The target, a DUF4440 domain-containing protein from Erwiniaceae: MSELIDQASNSVIVLHQIIADVFNGDGSKIPQLLGHFSPEFTMVTPTGKMLSLDEVGALFAQLTGGRKGVAITIERCQLIARFGQRAVIQYHERQQQGNRCTDRIALAVIDCACNPPRWHYLQETMVVS

The starting binder, a 122-residue nanobody: EVQLVESGGGLVQPGGSLTLSCAASGFTFRIFMMAWYRQAPGKKRELVAGITRSGIPYYADSVKGRFTISRDNAKNSVYLQMNSLRAEDTAVYYCAAIDPYRRQGGAELHYWGQGTLVTVSS

The predicted pose of the binder on its target:
Amino acid sequence: MSELIDQASNSVIVLHQIIADVFNGDGSKIPQLLGHFSPEFTMVTPTGKMLSLDEVGALFAQLTGGRKGVAITIERCQLIARFGQRAVIQYHERQQQGNRCTDRIALAVIDCACNPPRWHYLQETMVVS
Amino acid sequence: EVQLVESGGGLVQPGGSLTLSCAASGFTFRIFMMAWYRQAPGKKRELVAGITRSGIPYYADSVKGRFTISRDNAKNSVYLQMNSLRAEDTAVYYCAAIDPYRRQGGAELHYWGQGTLVTVSS
């Protein structure tokens, strides 16, 4: 139980470190980033758009270097459900860039039997302050 | 059996242009990301440009606006158009094919070409 939450939480943290590197301009990280997702991965963005993995890859390509100086902080990872080695995990994500800060709450489905753990689903909701 | 064969390198004056080509075989080209890397003497290999499976390019800051990557899935080829060349662009340029879903030795699977030399000199 605690090992699964630790594995899923670490995957969230590691993935967002890679995402921040891409936002800061390191496009060489894009293949590593996409390797954390199942080929069937889907996500729902804070604006309600549904993206396939190919569309997520295109998004990261477009955003390479597009948020220089961004820092991403992950907090309050909580295991909501488990199905064998698959975790349904909720977490809080803060993105800080200069004076601009955004917060989102996310739910992800992560298969921790894979190395690296493999993301099957992500849904994000923007926190309006 | 995987082969990536670069061509189009050579000697060019500053401000000149070159087009690099990479012909691929031995794998399903359309499902791979493709990229160009370069390595100058005494430096680490660095990304120049990449292109997603769906054709969306991304660039290192040092080449943005001067270089253009493209792919032709019908010809199993990737290209790098290099304009406004500078001495700092002198390097061996490598074509790479990347499958982010497959691993080799704990890292994402990369196939590399042998490289083509680009020299920018007065």

The site spans two mostly helical stretches of the target, Gly27 to Gly35 and Asp54 to Gln62, plus nearby loops. The binder's CDR3 gathers around target Pro31, joined by Met33 from CDR1. Its CDR2 lies along the second stretch, while framework residues Leu47 and Asp61 also reach the target. Numbering is sequential along each chain and follows no antibody scheme.

Every structure and binding outcome here is a computational prediction, not a measurement. Each variant is compared with the template, the best design so far.

## Variant 1: CDR2 and CDR3 together

Q: What does S54R+Y101I+E108L do to the starting design?

A: Predicted binding is improved, and this becomes the template. In CDR2, Arg54 forms a salt bridge with target Asp54, which serine only grazed. In CDR3, Ile101 gives up tyrosine's contacts with target Pro39 and Leu53. Where glutamate rested on target Pro31 and Gln32, Leu108 covers Pro31, Leu34 and Gly35 and makes a backbone hydrogen bond to Pro31. The three mutations arrive together, so their shares of the gain are unclear.

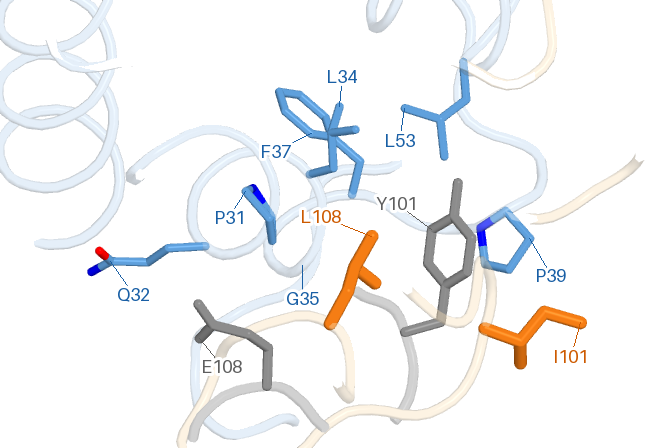
E108L and Y101I, with old side chains gray, new ones orange, and target residues including Pro31, Leu34 and Pro39 blue. Dashes in these pictures mark polar contacts in a single prediction; a bond that most other predictions lack is treated as absent in the text.

## Variant 2: Rearranging aromatics

Q: How does I56W+Y58M+I98Y fare?

A: It scores far below the template, with no reliable binding position. In the template, binder Ile56 and Tyr58 meet around target Ala61, and binder Ile98 touches target Pro31. Larger rings may not fit where the isoleucines sit, but no single mutation can be blamed.

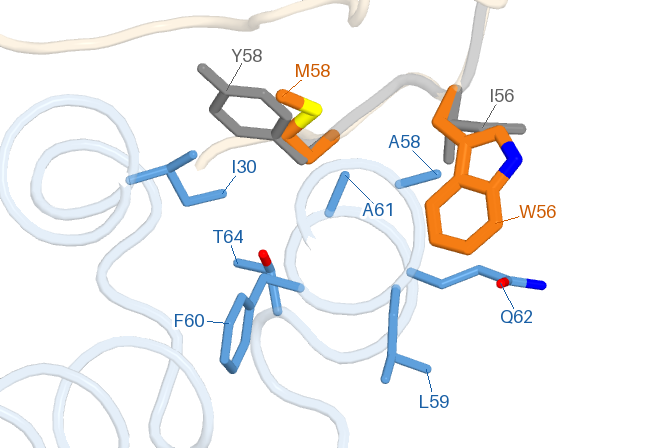
Y58M and I56W laid onto the template's pose, near target Ile30, Ala58, Ala61 and Gln62.

## Variant 3: Tyrosine at 101

Q: What happens when I101Y restores the starting residue?

A: Predicted binding is sharply reduced. Binder Tyr101 regains target Pro39 and hydrogen bonds to Glu40, whereas isoleucine had no stable partner. But the nanobody shifts, and its Leu47 leaves target Gly27 and Ser28. A local gain seems to cost fit elsewhere.

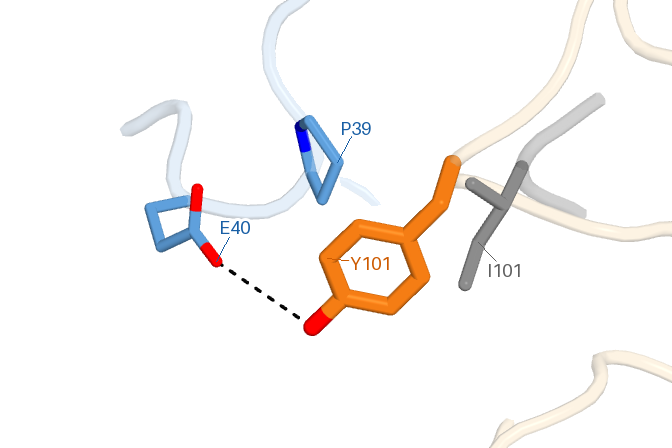
I101Y beside target Pro39 and Glu40.

## Variant 4: Two aromatics and an acid

Q: Does P57F+I98W+H110D help or hurt?

A: It is expected to hurt badly, and no convincing complex forms. In the template, binder Pro57 skims target Ala61, while binder Ile98 and His110 both lean on target Pro31. Added bulk and charge may suit that nonpolar ring poorly, though the effects cannot be separated.

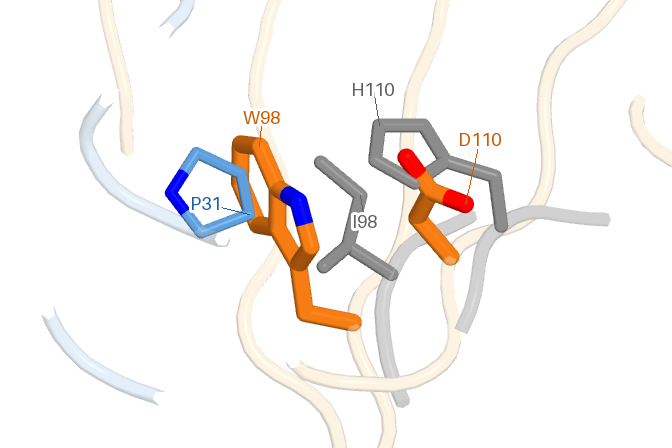
I98W and H110D around target Pro31.

## Variant 5: Lysine at 54

Q: What does R54K, one positive residue for another, change?

A: It is expected to reduce affinity greatly. Binder Lys54 still touches target Asp54 but lacks arginine's salt bridge, and binder Arg103 loses contact with target Arg118. Lysine's shorter reach and different tip may matter, since the charge is the same.

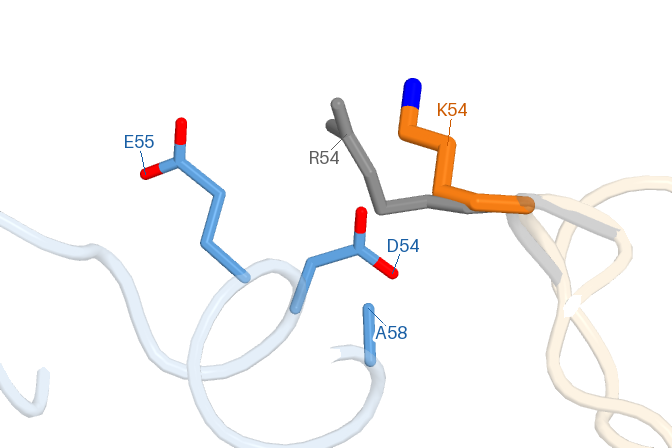
R54K near target Asp54, Glu55 and Ala58.

## Variant 6: Positions 57, 107 and 108

Q: Where does P57I+A107S+L108A rank?

A: It scores far below the template. Binder Ile57 finds no lasting contact, and Ser107 only brushes target Gln32, where alanine sat closely. Binder Ala108 keeps the backbone hydrogen bond but no longer reaches target Gly35. The nanobody also shifts, perhaps because CDR3 is less firmly seated.

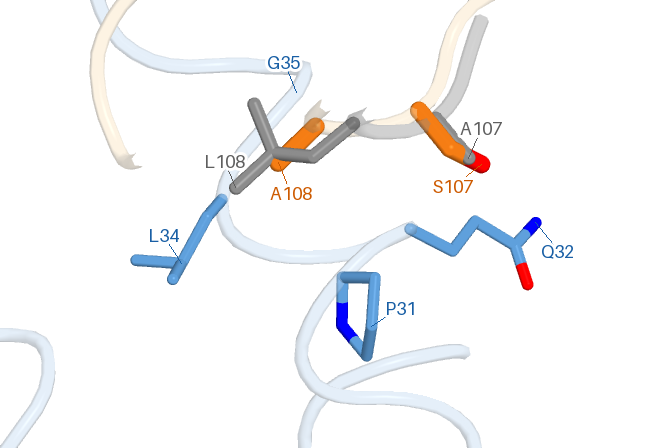
L108A and A107S against target Pro31, Gln32, Leu34 and Gly35.

## Variant 7: Asparagine at 108

Q: What is the effect of L108N alone?

A: Predicted binding is greatly reduced, and the nanobody cannot be placed with confidence. Asparagine is close to leucine in size, but its polar amide is plausibly a poor match for the nonpolar patch at target Pro31, Leu34 and Gly35.

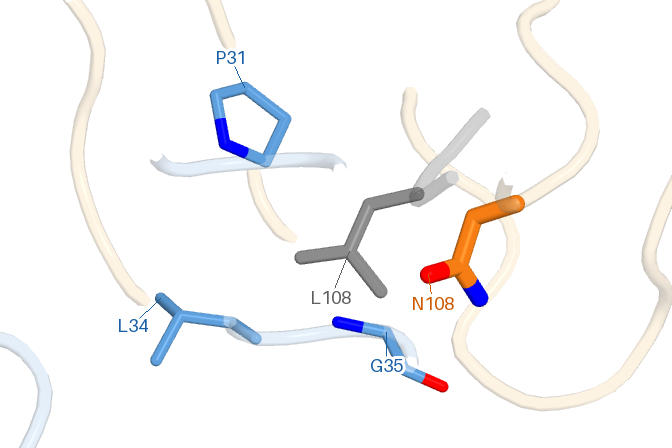
L108N with target Pro31, Leu34 and Gly35.

## Variant 8: Leucine at 54

Q: How does R54L compare with the template?

A: It outperforms it in silico and becomes the new template, keeping Ile101 and Leu108. Binder Leu54 gives up the salt bridge but lies against both Asp54 and Glu55 of the target. Acidic side chains have carbon stems too, and fitting against them may be worth more here than a charge pair that competes with water.

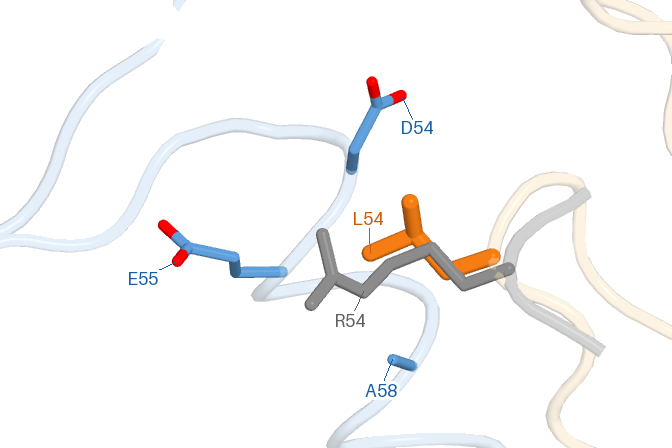
R54L near target Asp54, Glu55 and Ala58.

## Variant 9: Position 101 in a new background

Q: What does I101Y do with Leu54 in place?

A: Again it is expected to hurt badly. Binder Tyr101 settles on target Pro39, which isoleucine hardly reaches. Meanwhile, binder Met33, Leu47 and Leu54 lose target Ile30, Gly27 and Asp54, respectively. In both backgrounds, the ring appears to draw the binder away from other contacts.

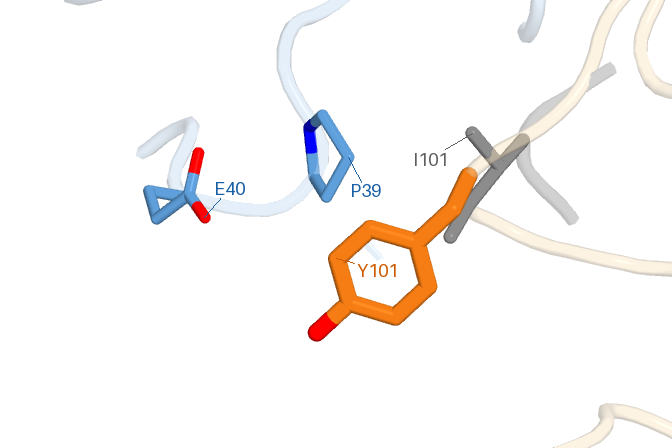
I101Y next to target Pro39 and Glu40.

## Variant 10: One mutation in each CDR

Q: What comes of M33L+L54K+L108P?

A: It underperforms heavily in silico. Binder residue 33 trades target Ile30 and Leu34 for Pro31, while binder Lys54 forms a salt bridge with target Asp54 but loses Glu55. Binder Pro108 loses target Leu34, Gly35 and the hydrogen bond to Pro31, consistent with proline having no backbone NH to donate.

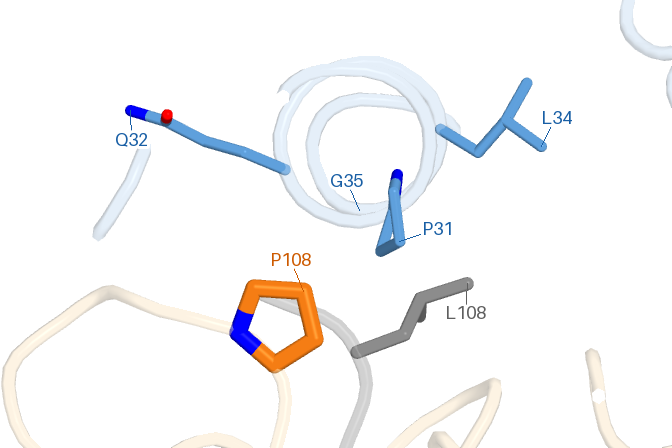
L108P beside target Pro31, Gln32, Leu34 and Gly35.

## Variant 11: An amide and two acids

Q: Which way does L54N+A107E+L108E move the prediction?

A: It is expected to reduce affinity. Binder Asn54 only grazes target Asp54, and binder Glu107 loses alanine's contact with target Gln32. Binder Glu108 leaves target Leu34 and Gly35, staying on Pro31 and hydrogen bonding to the Gln32 backbone. Looser packing in both loops may explain the drop.

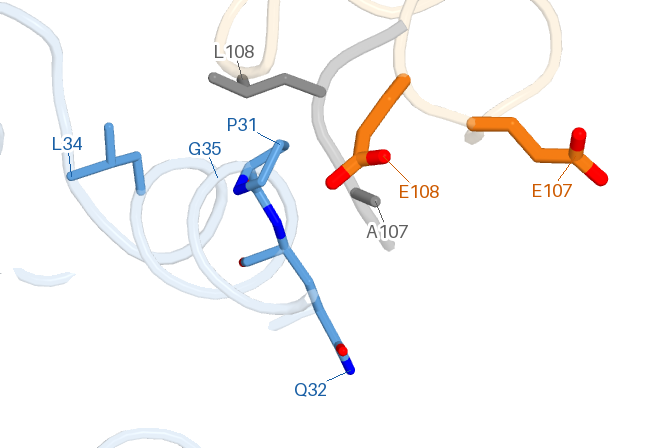
L108E and A107E near target Pro31, Gln32, Leu34 and Gly35.

## Variant 12: Glutamate at 108

Q: What about L108E by itself?

A: Predicted binding is essentially unchanged, and the template keeps Leu108. Binder Glu108 holds no consistent contact, but binder Pro100 gains target Pro31 and Leu34, and binder Ile101 gains target Pro39. Binder Arg103 loses its hydrogen bond to target Phe37 while escaping the like charge of target Arg118. CDR3 seems to compensate by covering the same patch with another residue.

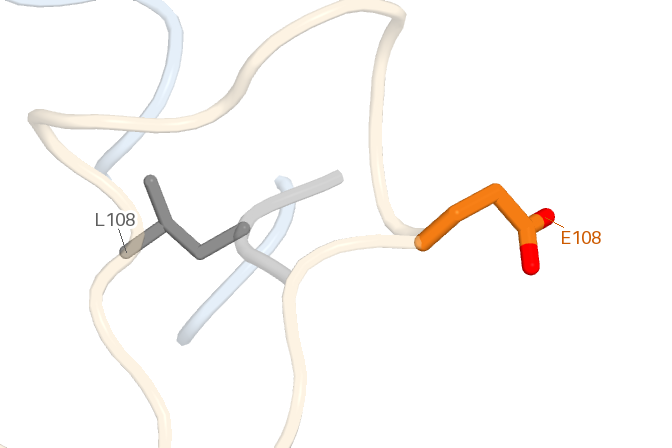
L108E, with the template laid onto the new pose and no target residue close enough to draw.

## Variant 13: Positions 57, 106 and 108

Q: How does P57L+G106N+L108D perform?

A: It scores far below the template and yields no dependable complex. Binder Pro57 and Gly106 make only glancing contacts in the template, but proline and glycine often shape loops. Binder Asp108 also puts a charge where leucine covered target Pro31 and Leu34. Any of these could contribute.

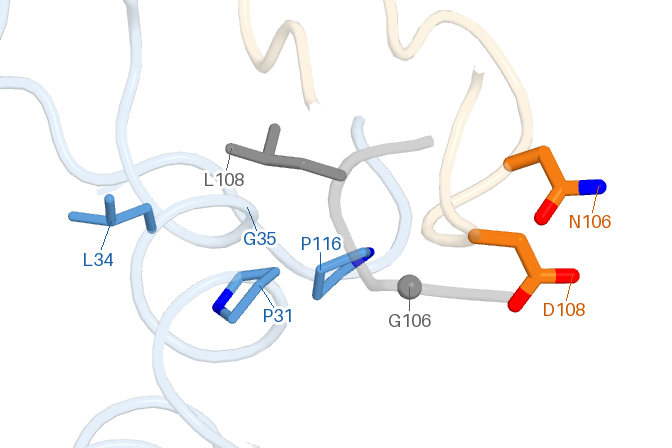
L108D and G106N laid onto the template's pose, near target Pro31, Leu34, Gly35 and Pro116.

## Variant 14: Positions 56, 103 and 110

Q: What follows from I56P+R103W+H110G?

A: Predicted binding is greatly reduced, and the binding position is uncertain. In the template, binder Arg103 hydrogen bonds to the backbone of target Gly35 and Phe37, a role tryptophan is unlikely to reproduce. The other mutations remove side chains that rest on target Ala58, Ala61, Gln62 and Pro31, so the cause may be shared.

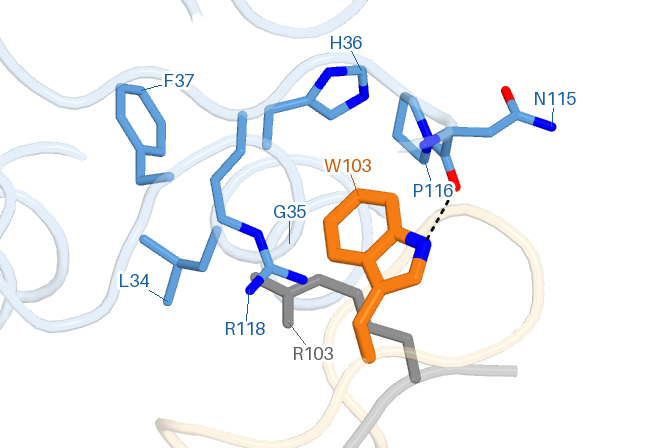
R103W among target residues including Gly35, Phe37, Pro116 and Arg118.

## Variant 15: Alanine at 108

Q: What does L108A do on its own?

A: It is expected to hurt severely, with no trustworthy placement of the nanobody. A methyl group probably covers too little of target Pro31, Leu34 and Gly35. The contacts do not explain why CDR3 can accommodate glutamate here but not alanine or asparagine.

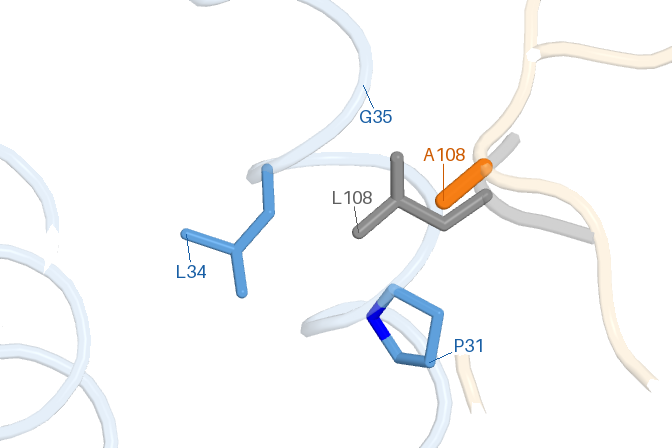
L108A with target Pro31, Leu34 and Gly35.

## Variant 16: Phenylalanine at 58

Q: Y58F removes one hydroxyl from CDR2, so what is the result?

A: The variant underperforms in silico by a wide margin. Binder Phe58 keeps target Ile30 and Ala61 but exchanges Gly27 and Thr64 for Pro31. Binder Met33 also loses target Ile30 and Leu34. The hydroxyl may help position the ring, although no specific hydrogen bond accounts for this.

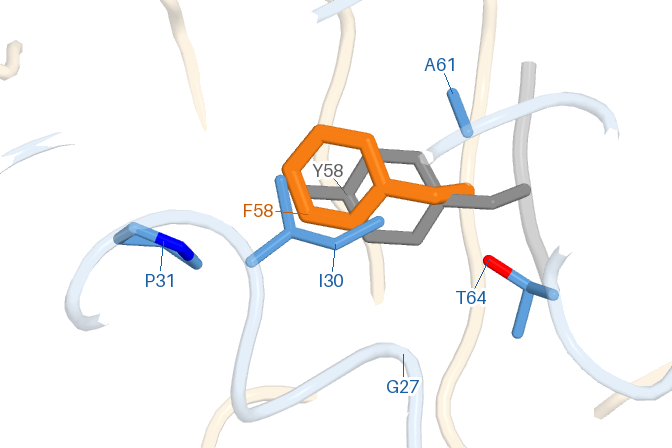
Y58F among target Gly27, Ile30, Pro31, Ala61 and Thr64.

## Variant 17: Asparagine at 54

Q: How does L54N fare alone?

A: It scores below the template. Leucine lies against target Asp54 and Glu55, whereas asparagine scarcely reaches Asp54. Together with the arginine and lysine results, this suggests that fit matters more here than polarity or charge alone.

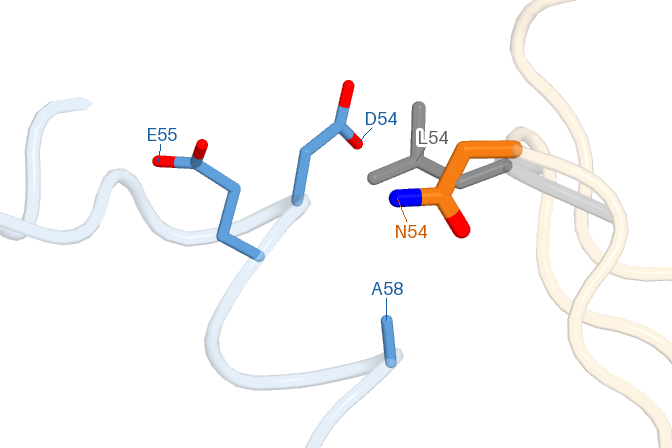
L54N near target Asp54, Glu55 and Ala58.

## The best design and what the target wants

Variant 8 ranks highest. It carries S54L+Y101I+E108L relative to the start and scores far above it, with a moderately confident predicted interface.

Its sequence: EVQLVESGGGLVQPGGSLTLSCAASGFTFRIFMMAWYRQAPGKKRELVAGITRLGIPYYADSVKGRFTISRDNAKNSVYLQMNSLRAEDTAVYYCAAIDPIRRQGGALLHYWGQGTLVTVSS

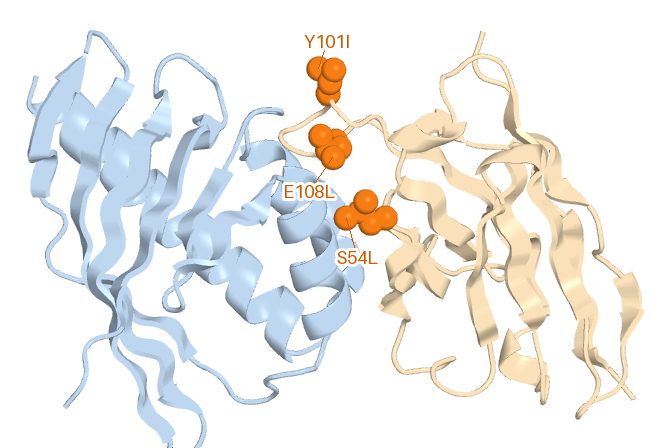
The final complex, with the target pale blue, the binder pale orange and the side chains of S54L+Y101I+E108L as orange spheres.

The predictions favor a binder that covers target Pro31 and Leu34 with largely nonpolar surface, supplied here by binder Met33, Ile98, Leu108 and His110. At 108, leucine provides packing and a backbone hydrogen bond. Glutamate does about as well with rearranged CDR3 contacts, while alanine and asparagine are strongly disfavored.

In CDR2, the predictions prefer leucine at 54, despite the acidic target residues opposite, and tyrosine over phenylalanine at 58. Further modelled support comes from nonpolar binder Leu47 and Ile56, salt bridges from binder Arg53 and Asp61 to target Asp54 and Lys68, and hydrogen bonds from binder Arg103 to the target backbone. None of these supporting positions is tested alone.

The predictions argue against lysine or asparagine at binder position 54, and against combinations that put large aromatics at 56, 98 or 103. They also favor isoleucine over tyrosine at 101, where extra local contact comes with losses elsewhere in the interface.